# Nanobody edits against a Streptosporangiaceae uracil-DNA glycosylase

A helical aspartate near the N-terminus marks this site on uracil-DNA glycosylase from Streptosporangiaceae. The starting nanobody meets it with hydrogen bonds from CDR1 and a salt bridge from CDR3, while CDR2 rests on strands bearing leucine and tryptophan.

Target sequence, possibly a single domain: MLRDPNICDACARLRLRRNREAATSLDLWIPHCEAFPDRVPDEIFLGGFDHRAAYPGDGGIRFAPREGAEDALRLYEERIGAV

Starting nanobody: QVQLVESGGGLVQPGGSLRLSCAASGRSFLGYISLLLAWFRQAPGQGLEAVATIPYFQPDPYYADSVKGRFTISRDNSKNTLYLQMNSLRAEDTAVYYCAAFRAFYEDDSYWGQGTLVTVSS

Backbone model:
């Protein structure tokens, strides 16, 4: 099953950290950023919430496009079917 | 599309060393921050085991406990090549080794090589 793309993969703020409680090799990493230092909420990272809009608890910190991610952002826009 | 081709497998004595390479060809990866490069292995009759994983854009690798201290993952992004240096090899390291590229957290959008056999025999 394909998941919708998320905008965080084109975001200058996204980082990965080790999941010390990982049960599988696919759970080894946790997405985090300045807005959500512990973990990006699943609604944003997996659920398709576009963090260009405000999300509770983000402290006013939102998506910032990463230099060089123009193609990734274009693909994201295509996948969400925004137009 | 990305094609991954492993090389460097073969027969080696216990205590020996091998270096695996994985060359990526075709389209380059998009600028996804969550892109991971990895080596997996599958020994006969066993499931697939993640050996080492490294984020494409971060320097900090993960190693399975069974290989920590003996194996080193590295990458040369300018050549689109992933490496696995295997030292102090043991019979239990015998397996088919696969390189993979995938976005973290996504079951889709993964690319896998055909595998290269490593046999460690006394």
């Amino acid at each position: 099953m394909l998941r919708d793309p998320n905008i965080c993969d084109a975001c200058a703020r996204l980082r990965l950290r080790r999941n010390r409680e990982a049960a599988t090799s696919l759970d080894l990493w946790i997405p985090h950023c300045e807005a959500f230092p512990d973990r990006v909420p699943d609604e944003i990272f997996l659920g398709g919430f576009d963090h260009r809009a405000a999300y509770p608890g983000d402290g006013g910190i939102r998506f910032a496009p990463r230099e060089g991610a123009e193609d990734a952002l274009r693909l994201y826009e295509e996948r969400i079917g925004a137009v | 599309q990305v094609q991954l081709v492993e090389s460097g497998g073969g027969l080696v004595q216990p205590g020996g060393s091998l270096r695996l390479s994985c060359a990526a060809s075709g389209r380059s990866f998009l600028g996804y921050i969550s892109l991971l490069l990895a080596w997996f292995r599958q020994a006969p009759g066993q499931g697939l085991e993640a050996v080492a994983t490294i984020p494409y854009f971060q320097p900090d690798p993960y190693y399975a406990d069974s290989v920590k201290g003996r194996f080193t993952i590295s990458r040369d992004n300018s050549k689109n090549t992933l490496y696995l240096q295997m030292n102090s090899l043991r019979a239990e390291d015998t397996a088919v080794y696969y390189c993979a590229a995938f976005r973290a957290f996504y079951e889709d959008d993964s690319y896998w090589g055909q595998g290269t056999l490593v046999t460690v025999s006394s």

All structures and outcomes here are computed predictions, and none comes from an experiment. Each mutant is compared with the parent sequence, the best design up to that point. Numbering runs sequentially along each chain, and edits always refer to the binder.

## D108Y

D108Y ranks level with the parent sequence. In CDR3, Asp108 rests against target Leu2, whereas the larger tyrosine only grazes it, so the ring adds no real packing.

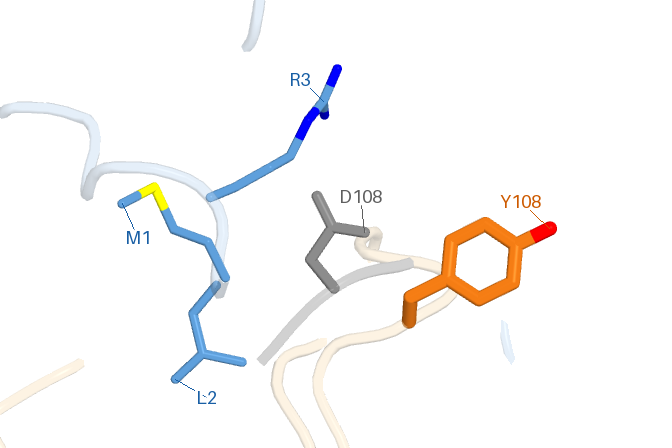
D108Y with the old side chain in gray, the new in orange, and target Met1, Leu2 and Arg3 in blue. Here and below, any dashes link polar atoms that lie close in one sampled model; the text counts only contacts that most of the models share.

## L30F and S34Y

Together, L30F and S34Y leave the ranking unchanged. CDR1 gives up Leu30's contact with target Asp71 and its hydrogen bonds to target Asp9. The binder shifts, and its Phe57 settles on target Leu14 and Leu16, which may compensate.

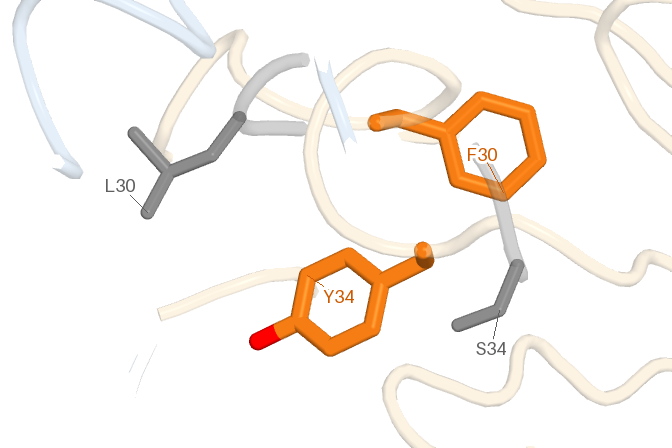
S34Y and L30F, with the old binder laid onto the new pose and no target residue near enough to draw.

## I33V and S34Y

The calculation is indifferent to I33V with S34Y. Both original residues hydrogen-bond to target Asp9, but the mutant cannot be placed reliably, so contacts do not explain the tie.

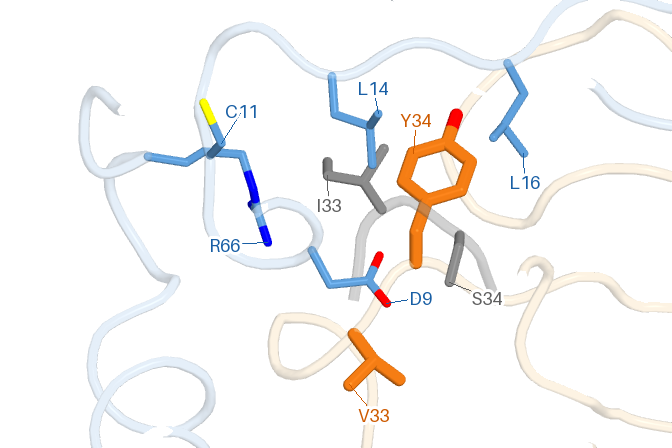
I33V and S34Y overlaid on the parent pose, near target Asp9, Leu14 and Arg66.

## Y32K, L36T and Y62N

The mutant carrying Y32K, L36T and Y62N ranks lower. The original side chains cover target Asp9 and Ala72, Trp29, and Arg18 and Leu28, respectively. Polar replacements plausibly sacrifice this packing, although the new pose is uncertain.

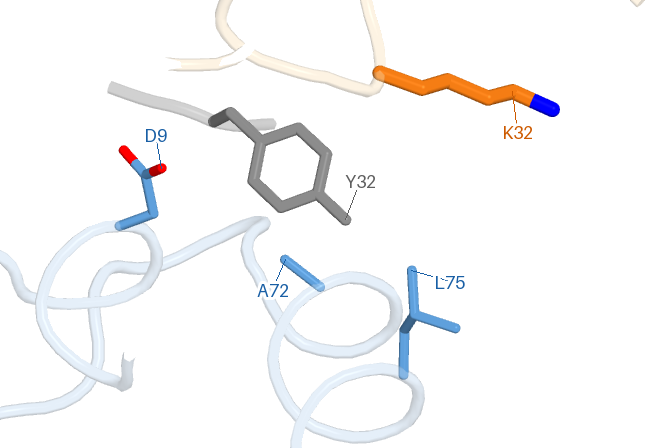
Y32K overlaid on the parent pose, near target Asp9, Ala72 and Leu75.

## Q58R, R103T and F105R

Combining Q58R, R103T and F105R is disfavored by the calculation. The edits remove the glutamine bonded to target Leu16, the arginine paired with target Asp9, and the ring lying on target Trp29 and Phe45. Any of these losses could matter, and no dependable pose emerges.

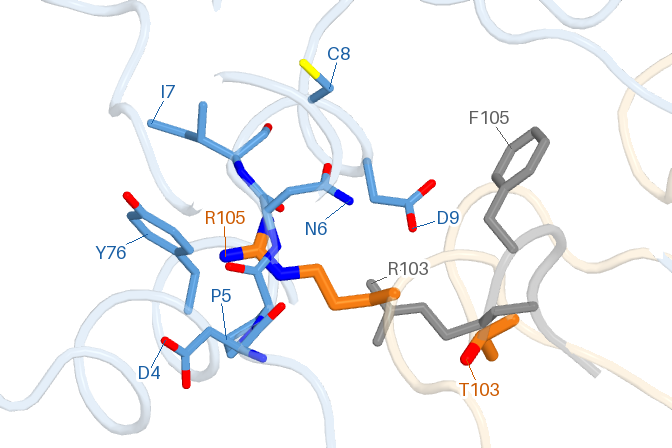
F105R and R103T overlaid on the parent pose, near target Asp4, Asn6 and Asp9.

## Y32E, P55Y and Y106W

With Y32E, P55Y and Y106W, the design ranks lower. Its placement is unresolved, but in the parent pose glutamate would face the like charge of target Asp9. Tyrosine might also crowd target Leu16 and Trp29, and tryptophan lacks the hydroxyl of Tyr106, the partner of target Asn6.

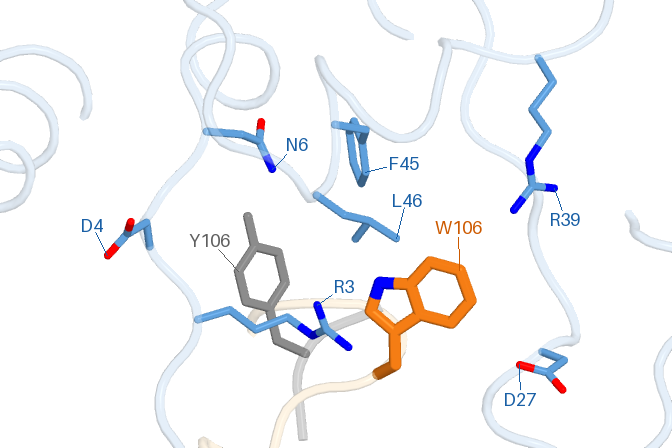
Y106W overlaid on the parent pose, near target Arg3, Asn6 and Phe45.

## L30D

L30D ranks about the same. Leucine lies against target Asp71, while aspartate only brushes target Arg66. The pose shifts, trading Gly31's hydrogen bond to that arginine for a salt bridge from binder Arg27 to target Asp4, apparently part of an even exchange.

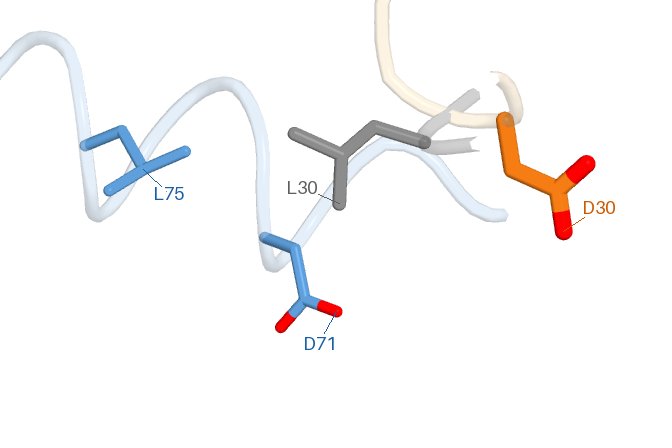
L30D beside target Asp71 and Leu75.

## Y62R and D108S

The calculation disfavors Y62R with D108S. Tyr62 lies on target Arg18 and Leu28, where another arginine could be repelled, and serine may lose Asp108's contact with target Leu2. The mutant's pose is too uncertain to confirm either idea.

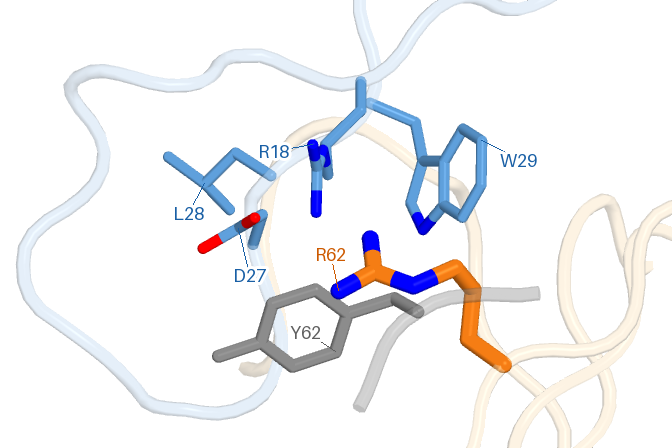
Y62R beside target Arg18, Leu28 and Trp29.

## G31L and P61T

G31L with P61T ranks far higher and becomes the parent sequence. Gly31 offers only a backbone hydrogen bond to target Arg66, whereas leucine lies along the target helix at Asp71, Ala72 and Leu75. In CDR2, Pro61 hardly reaches target Arg18, but Thr61 bonds to it through its backbone.

The pose also shifts, pairing binder Arg27 with target Asp4. Burying helix surface and freeing the backbone from proline could both contribute.

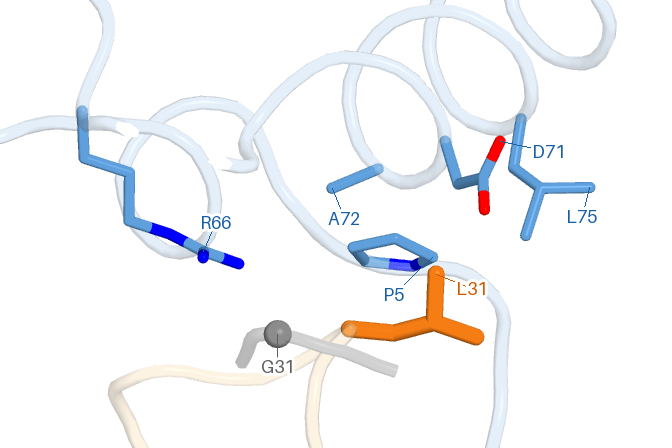
G31L beside target Arg66, Asp71, Ala72 and Leu75.

## Y106I

Y106I ties with the new parent sequence. Isoleucine stays against target Phe45 but loses tyrosine's hydrogen bonds to target Asn6 and the Phe45 backbone. Nonpolar contact seems to be enough here.

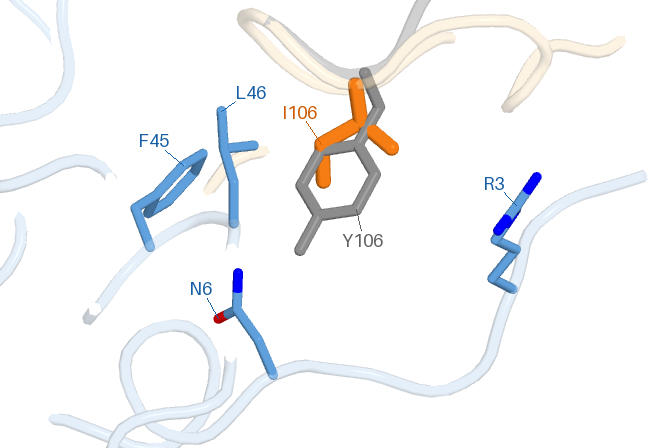
Y106I beside target Asn6, Phe45 and Leu46.

## L31G and Y106N

Pairing L31G with Y106N ranks far lower. Glycine abandons the target helix around Ala72, and asparagine leaves target Phe45 and Leu46. Both edits strip away nonpolar packing, the likely cost, and keeping Thr61 does not make up for it.

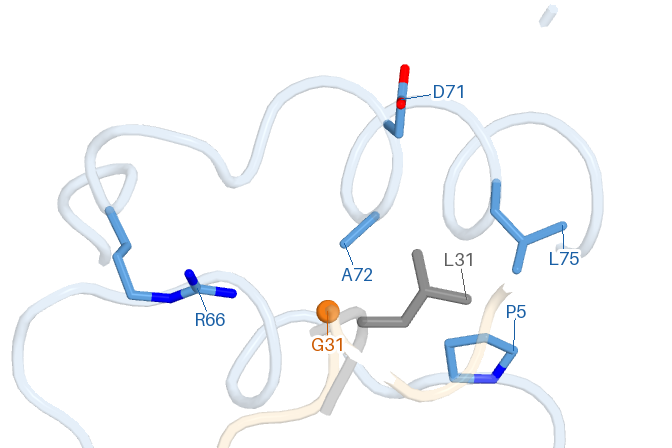
L31G beside target Arg66, Asp71, Ala72 and Leu75.

## A104P

A104P is favored by the calculation and carried forward. Alanine only skims target Leu16, Trp29 and Phe45, while proline fits against all of them. Its ring probably fills this hydrophobic patch and may stiffen CDR3, where neighboring Arg103 gains a hydrogen bond to the backbone of target Asp4.

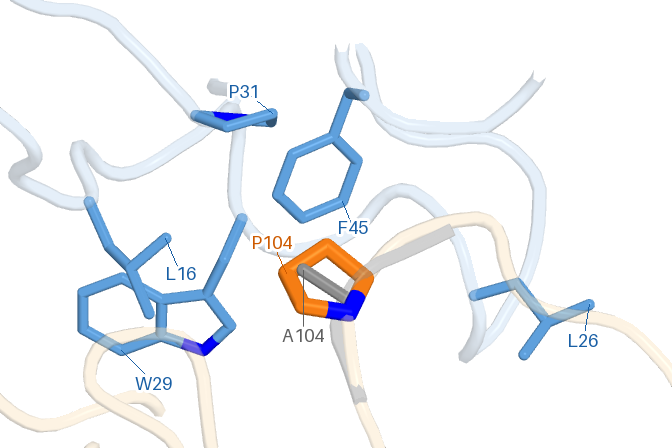
A104P beside target Leu16, Trp29 and Phe45.

## Y32R, I33T and S34T

The CDR1 mutant Y32R, I33T and S34T is strongly disfavored. Tyr32 covers target Leu2, Pro5 and Asp9, but arginine ends up near the like charge of target Arg79. Positions 33 and 34 also lose their hydrogen bonds to target Asp9. Disruption around this aspartate is a likely cause, though no single edit can be blamed.

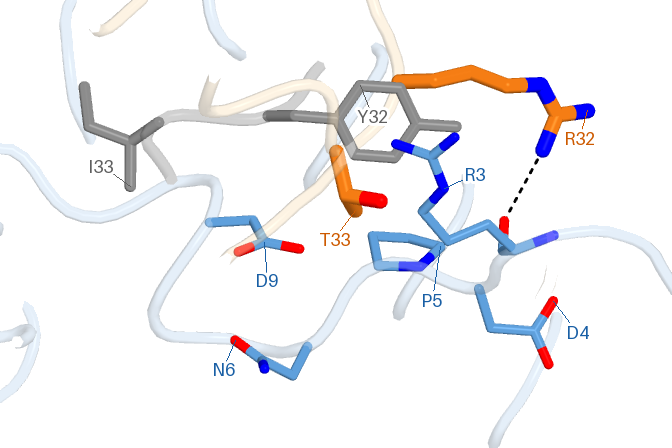
I33T and Y32R, with the old binder laid onto the new pose, near target Arg3, Pro5 and Asp9.

## Q58V

On its own, Q58V ranks far lower. Glutamine lies against target Leu16 and hydrogen-bonds to its backbone, while the shorter, nonpolar valine scarcely reaches it. Binder Thr53 also loses its bond to target Trp29, suggesting that Gln58 holds CDR2 against the strands.

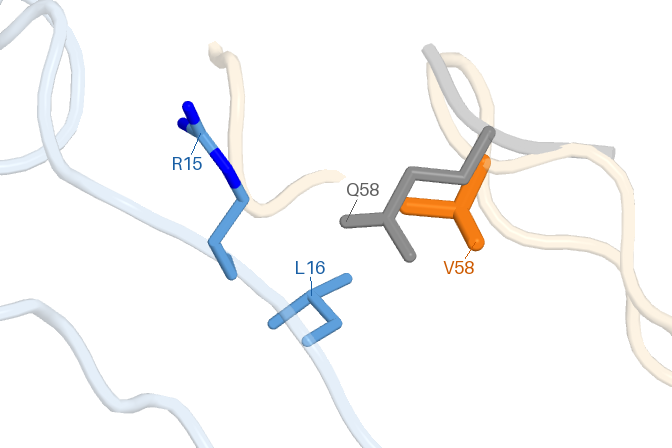
Q58V beside target Arg15 and Leu16.

## I33T, F102Y and Y111F

I33T, F102Y and Y111F together rank higher, and all enter the parent sequence. Thr33 keeps isoleucine's backbone bonds to target Asp9, and its hydroxyl adds bonds to that residue's backbone and to target Arg66. Tyr102 settles on target Ser25 and Leu26, which phenylalanine only grazes, and bonds to the serine's backbone. Phe111 covers target Met1 and Leu2 as tyrosine does.

The new hydroxyls plausibly explain the gain, even though Pro104 loses contact with target Leu16 and Trp29.

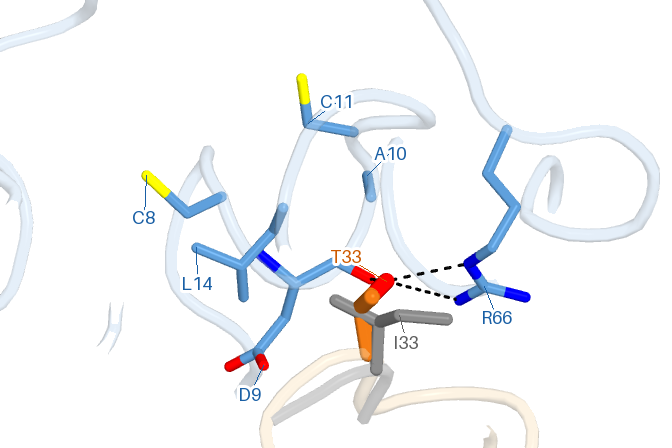
I33T beside target Asp9, Leu14 and Arg66.

## T33Y and E107K

T33Y with E107K is neither favored nor disfavored. Tyrosine loses threonine's side-chain bonds but keeps the backbone bonds to target Asp9 and leans on target Arg66. Lys107 drops a backbone bond to target Arg3. Renewed packing of Pro104 against target Leu16 and Trp29 may offset these losses.

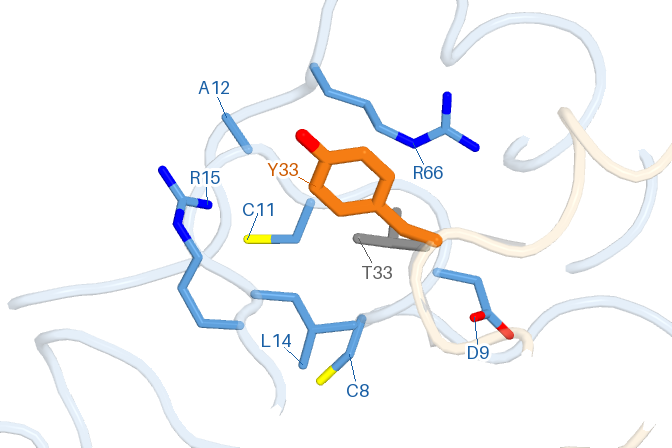
T33Y beside target Asp9, Leu14 and Arg66.

## L31Q, T53F and Y62L

The calculation strongly disfavors L31Q, T53F and Y62L. Glutamine loses leucine's hold on target Asp71, Ala72 and Leu75. Phe53 replaces a hydrogen bond to target Trp29 with packing, while Leu62 keeps tyrosine's partners. Lost helix contact fits the other results at position 31, but the CDR2 edits may share responsibility.

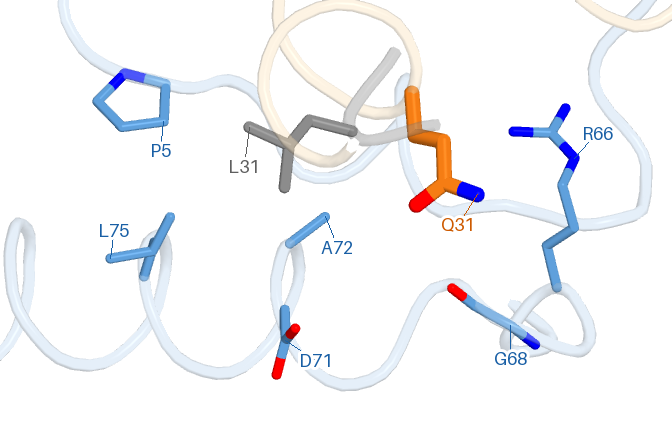
L31Q beside target Arg66, Gly68, Ala72 and Leu75.

## F105L and Y106H

F105L with Y106H ranks alongside the parent sequence, which stays in place. Like phenylalanine, Leu105 bonds backbone to backbone with target Leu26 and touches target Pro31 and Leu46. His106 loses tyrosine's hydrogen bonds but still covers target Phe45 and Leu46, which appears sufficient.

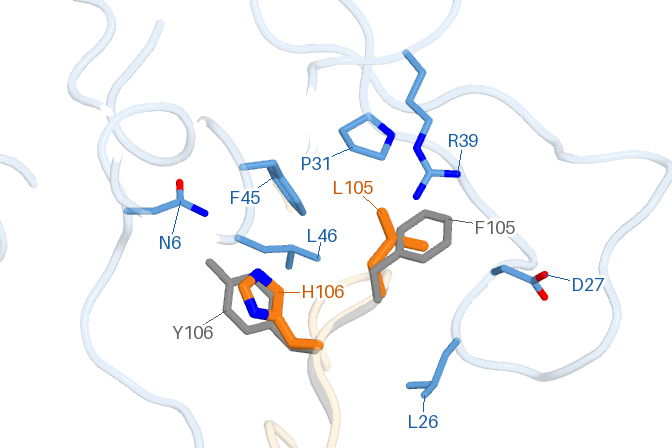
F105L and Y106H beside target Leu26, Pro31, Phe45 and Leu46.

## G31L, I33T, P61T, F102Y, A104P and Y111F

The best design overall carries these edits and ranks far higher than the start, with a confidently predicted interface.

Final sequence: QVQLVESGGGLVQPGGSLRLSCAASGRSFLLYTSLLLAWFRQAPGQGLEAVATIPYFQPDTYYADSVKGRFTISRDNSKNTLYLQMNSLRAEDTAVYYCAAYRPFYEDDSFWGQGTLVTVSS

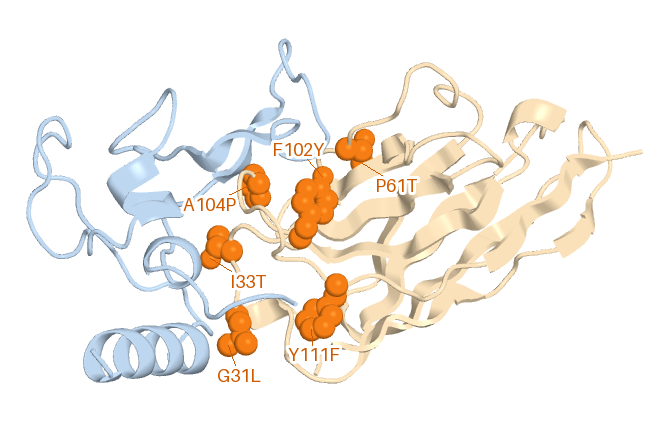
The whole final complex, with the target pale blue, the binder pale orange, and side chains that differ from the start as orange spheres.

## What the predictions favor

In CDR1, the predictions favor leucine at position 31 against the target helix around Ala72 and Leu75. They also favor surrounding target Asp9 with Tyr32 packing, hydrogen bonds from positions 33 and 34, and an Arg103 salt bridge. Position 33 accepts isoleucine, threonine or tyrosine when its backbone bonds survive.

In CDR2, the clearest preference is Gln58, whose polar side chain reaches the backbone of target Leu16. CDR3 does best with proline at 104 beside target Phe45, and the best design has Tyr102 bonded to target Ser25. Positions 105 and 106 tolerate other side chains that preserve packing around target Phe45.

The edit most clearly to avoid is valine at 58. Combinations that put glycine or glutamine at 31, charge at 32, or arginine at 62 or 105 are also disfavored, although those edits are seen only alongside others.